User: The target is a winged helix-turn-helix transcriptional regulator from Phreatobacter aquaticus.

Target sequence: MIMVTPSRKPRVAADAKDGAETLDFGMLPGLVGYVLRRAQLRVFEDFIRSFEPLALRPAQFSALLLIEANPGRSQREIAAGLGIQRPNFVAMMDEFEARGLARRTRSEVDRRSHALMLTPAGTDLLVRAKAVVAEHEARATAGLSEPDRLRLLALLKAM

Starting minibinder: MKKEEFIEELKEYLGERYAEDNEEFRIFMYLAKFFVPNVKYVKNEEQMRRYVNEAIEELMKYAPGIELTDEDIEFIKERLEKVIEEEMKQ

Model: All structures and binding outcomes discussed here come from a predictive model, not from measurement.

User: What happens with E24→L and F34→M together, both in the binder's second helix?

Model: The predicted effect is neutral, so the starting design remains the incumbent. Leucine cannot keep E24's salt bridge to target R37, and it also loses contact with target L41. M34 still lies against target I48, E52 and R57, but leaves A55 and L56. The pose shifts and binder E23 trades target R38 for R37, which may compensate.

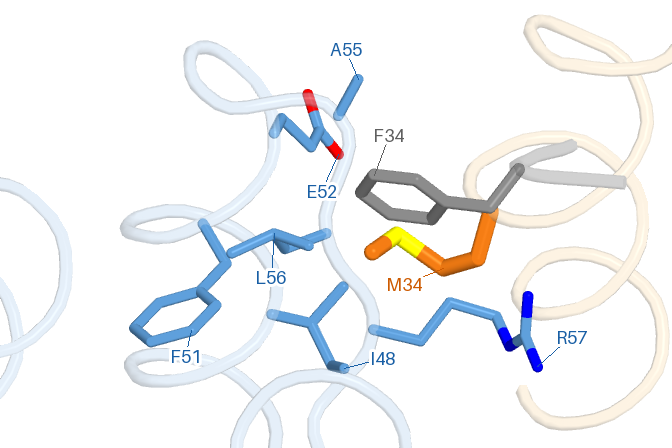
F34→M beside target I48, E52, A55, L56 and R57, with the old side chain gray, the new one orange and target residues blue. In every panel, a dashed line is a polar contact in that particular model; the description keeps to bonds found in a majority of the models.

User: And D21→Y, in a binder loop?

Model: The calculation is essentially indifferent, and the incumbent stays. Neither aspartate nor tyrosine makes a lasting contact with the target here.

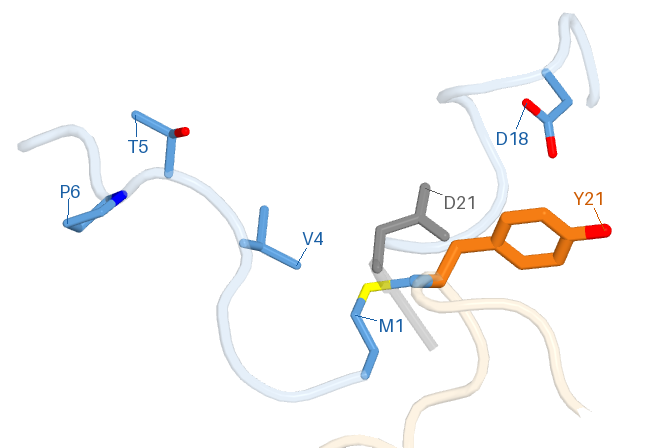
D21→Y with target M1, V4, T5, P6 and D18.

User: What about E54→N in the third helix?

Model: It is expected to help, and this variant becomes the incumbent. E54 forms a salt bridge with target R57, hydrogen-bonds to N88 through the backbone, and rests against N88, A91 and M92. The shorter, neutral asparagine keeps only the packing on N88 and A91. Meanwhile binder E58 gains contact with target A59 and binder Y62 with target P58, though binder E57 loses target Q85. A smaller residue may let the helix settle more closely, outweighing the lost salt bridge.

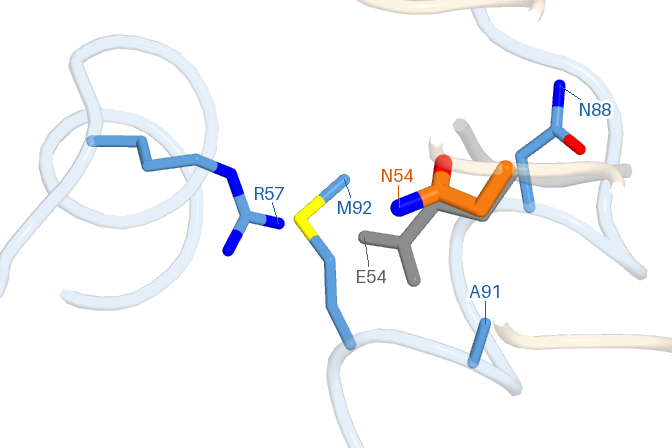
E54→N among target R57, N88, A91 and M92.

User: How does E23→R in the second helix fare?

Model: It is disfavored by the calculation and is dropped. E23 pairs with target R38, although it also sits near the like-charged target E45. Arginine finds no stable partner. The pose moves, and despite new contacts elsewhere, binder E24 loses target R37 and L41, while binder I27 loses target F44. Acidic side chains seem to hold this end of the helix against the target's arginines.

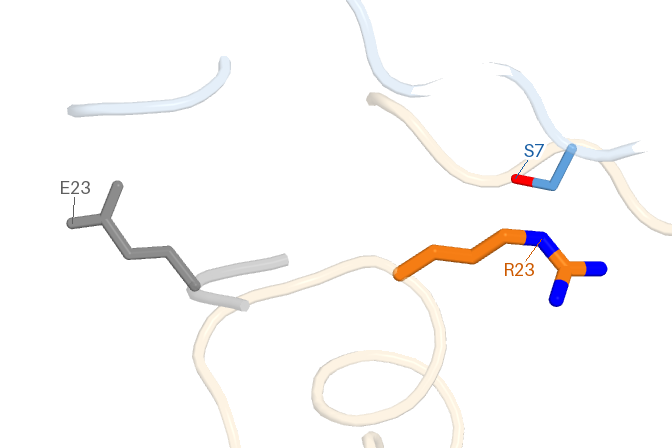
E23→R near target S7, with the old binder laid onto the new pose.

User: What does E58→L do in the third helix?

Model: The predicted effect is strongly negative, so the incumbent stands. E58 makes a salt bridge with target R57 and touches A59. With leucine, the model cannot place the binder reliably. The likely cause is the lost charge pair, especially as N54 offers R57 no acidic partner.

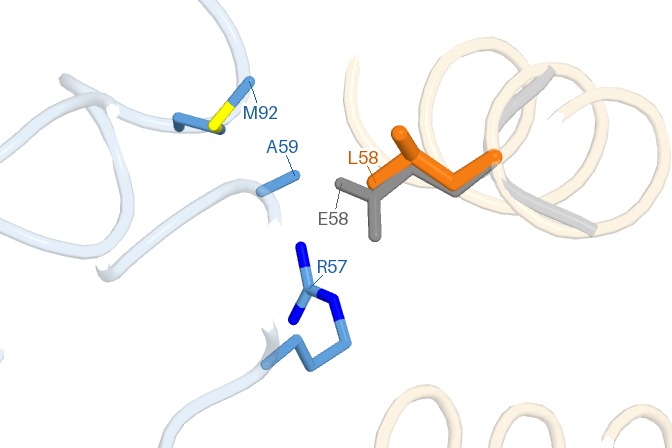
E58→L with target R57, A59 and M92, the variant laid onto the earlier design's pose.

User: Suppose the second helix takes both F34→H and F35→E.

Model: That is expected to hurt badly, and neither edit is kept. F34 covers target E52, A55, L56 and R57, and F35 also leans on R57. With both rings replaced by more polar groups, no dependable binding pose emerges. Glutamate could in principle pair with the arginine, but nonpolar cover seems more valuable here. This variant cannot apportion the damage between the edits.

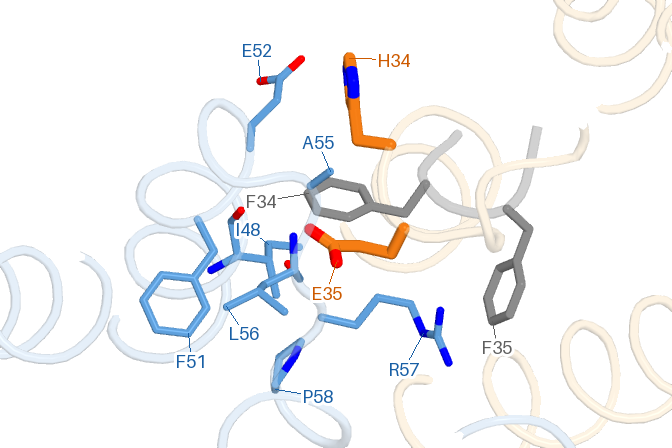
F34→H and F35→E facing target F51, E52, A55, L56 and R57.

User: What about N22→H in the loop, with N53→S in the third helix?

Model: The predicted outcome hardly changes, and the incumbent is retained. N22 has no regular partner, and histidine only grazes target E45. Binder position 53 just brushes target N88 with either side chain. The pose does shift: binder E23 and E24 lose their salt bridges, while binder E12 and Y13 meet target T5, P6 and S7. Those changes may roughly cancel.

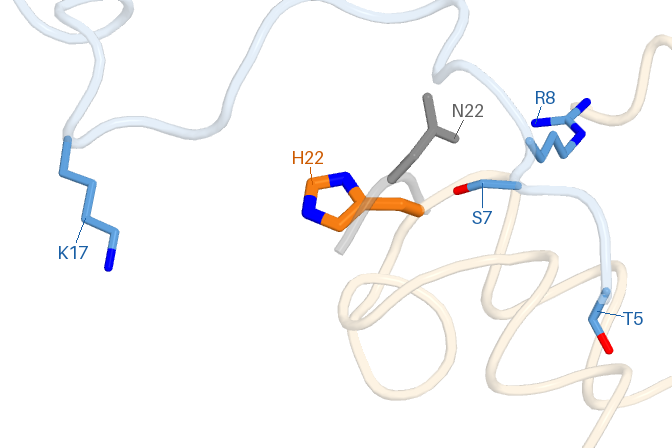
N22→H with target T5, S7, R8 and K17.

User: Back in the third helix, how does N54→I compare?

Model: The calculation strongly disfavors it, so N54 stays. Isoleucine keeps target N88 but exchanges A91 for M92. Binder Y62 loses target A59, while binder Y30 gains target E45. These modest changes do not explain so large a drop, though a branched, nonpolar side chain may fit poorly beside target N88.

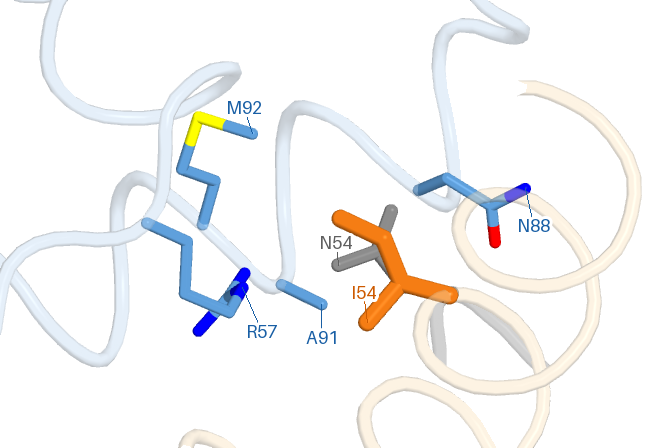
N54→I among target R57, N88, A91 and M92.

User: And F35→Q by itself in the second helix?

Model: It is expected to hurt severely and is discarded. F35 packs against target R57, and with glutamine the binder has no trustworthy placement. An aromatic ring can lie against an arginine's long side chain and attract its positive charge, and it may also support the binder's own fold. A polar replacement at this position alone could therefore account for the earlier result with F34→H and F35→E.

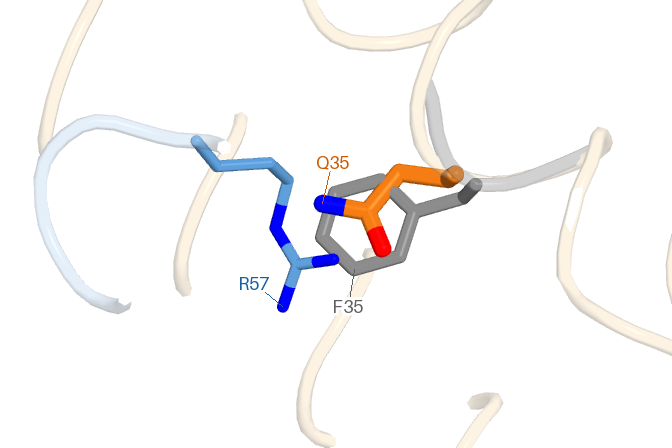
F35→Q next to target R57.

User: What comes of N38→S, farther along that helix?

Model: The predicted effect is positive, making this the incumbent, with N54 carried along. Binder N38 both hydrogen-bonds to target E95 and presses against it. Serine's hydroxyl preserves the hydrogen bond with less bulk, and binder F34 now reaches target F51. Plausibly, the smaller donor allows a closer fit.

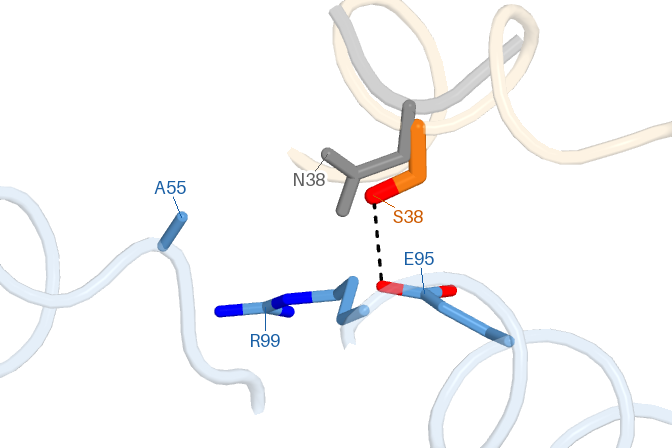
N38→S with target A55, E95 and R99.

User: How about Q47→M in the third helix?

Model: It is disfavored by the calculation and is not adopted. Both side chains rest on target D94, so the contacts reveal no clear cause. A polar amide may simply be a better neighbor for aspartate than a nonpolar methionine.

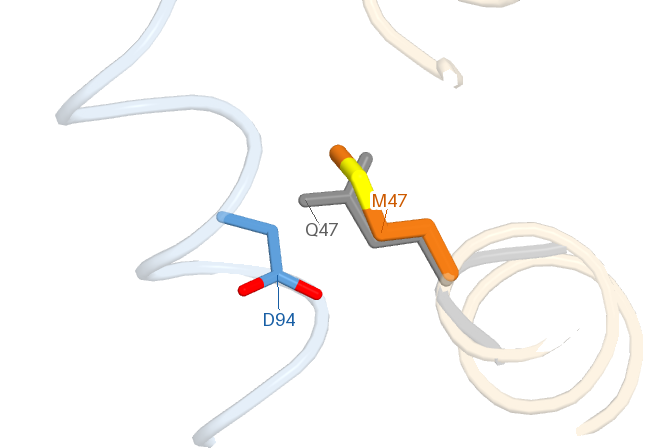
Q47→M beside target D94.

User: What does the model make of E58→I in the same helix?

Model: It predicts a large negative effect, and E58 is kept. Isoleucine cannot form the salt bridge to target R57, and the binder's position becomes uncertain, as with leucine. Two differently shaped nonpolar residues giving the same result suggests that the missing charge is what matters.

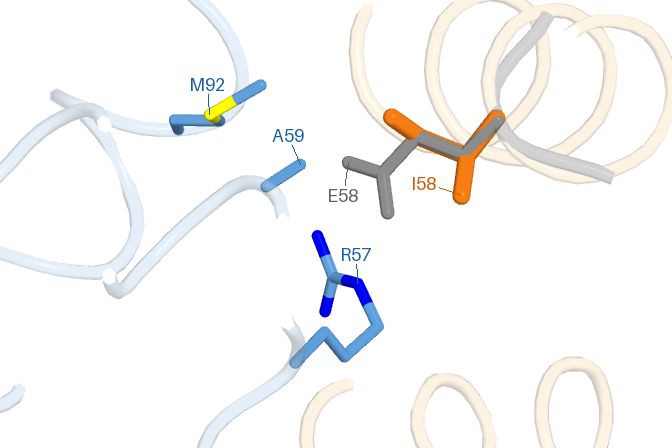
E58→I with target R57, A59 and M92, the variant laid onto the earlier design's pose.

User: And Y41→N in the second helix?

Model: That is expected to hurt greatly, leaving the incumbent in place. Y41 spreads across target E95, A98 and R99, and the asparagine variant yields no convincing pose. A short amide probably cannot cover the surface that the broad ring does.

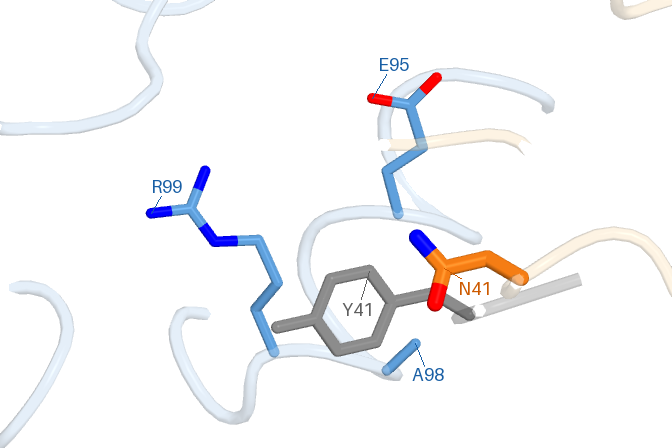
Y41→N facing target E95, A98 and R99.

User: What if Y30→R is combined with F34→M in that helix?

Model: The pair is favored by the calculation, and both edits join N54 and S38 in the incumbent. Y30 lies against target E45, I48 and R49, hydrogen-bonding to R49. Arginine keeps the packing on I48 and R49 and forms salt bridges with target E45 and E52, at the price of sitting near R49's positive charge. M34 retains target E52, L56 and R57 and swaps F51 for A55, while binder R26 gains packing on target E45. The new charge pairs are an appealing explanation, but neither edit appears alone, so the credit is shared.

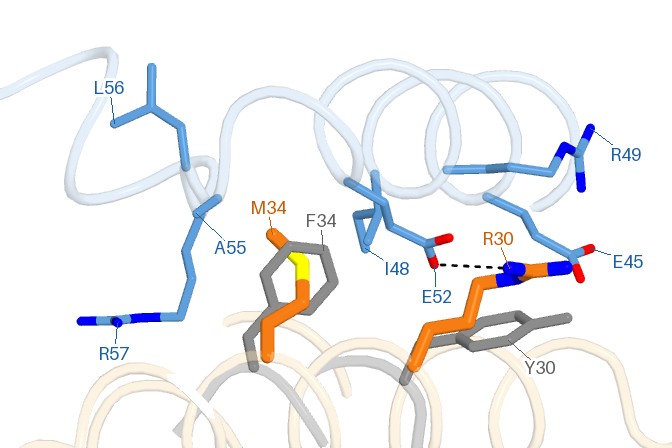
Y30→R and F34→M with target E45, I48, R49, E52, L56 and R57.

User: What about the binder's own R49→E, in the third helix?

Model: The predicted effect is negligible, and the incumbent is unchanged. Neither side chain engages the target consistently, which is probably why reversing the charge matters so little.

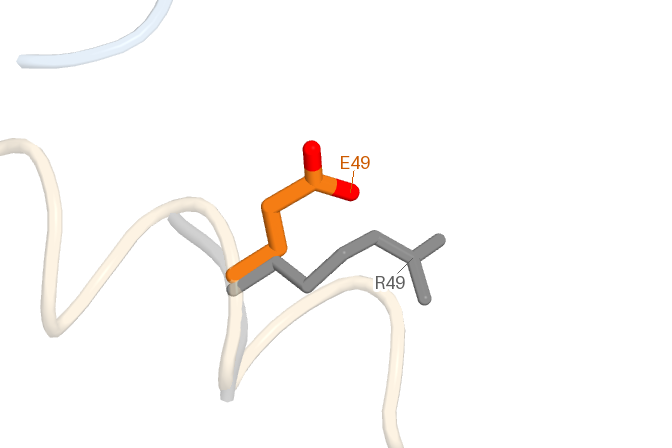
Binder R49→E, with no target residue close enough to be drawn.

User: Which design comes out best overall?

Model: The one carrying Y30→R, F34→M, N38→S and E54→N. The calculation favors it far above the start and models its interface with confidence.

Its sequence is: MKKEEFIEELKEYLGERYAEDNEEFRIFMRLAKMFVPSVKYVKNEEQMRRYVNNAIEELMKYAPGIELTDEDIEFIKERLEKVIEEEMKQ

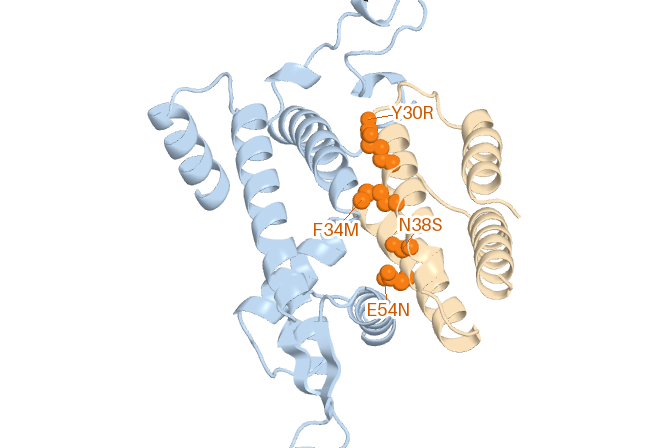
The whole final complex, with the target pale blue, the binder pale orange and side chains that differ from the start as orange spheres.

User: So what does this target want from a binder?

Model: The predictions favor two helices that match its charges and cover its exposed side chains. Target R57 is central, with an acid at binder position 58 and an aromatic ring at 35. Another broad ring, binder Y41, suits target E95, A98 and R99.

Along the second helix, the favored design sets acidic E23 and E24 against target R38 and R37, and basic R26 and R30 against target E45, with R30 also reaching E52. Nonpolar I27 covers target L41 and F44, and M34 lies on target A55 and L56. In the third helix, R50 pairs with target D94, and Y62 covers target F44, P58 and A59, though I27, R26, R50 and Y62 are never varied.

Compact polar residues are preferred at binder positions 38 and 54: serine to hydrogen-bond with target E95, and asparagine against target N88 and A91. Binder positions 21 and 49 appear tolerant. The predictions argue most strongly against nonpolar replacements at binder 54 or 58 and against losing the rings at 35 or 41, and they also disfavor arginine at 23 and methionine at 47.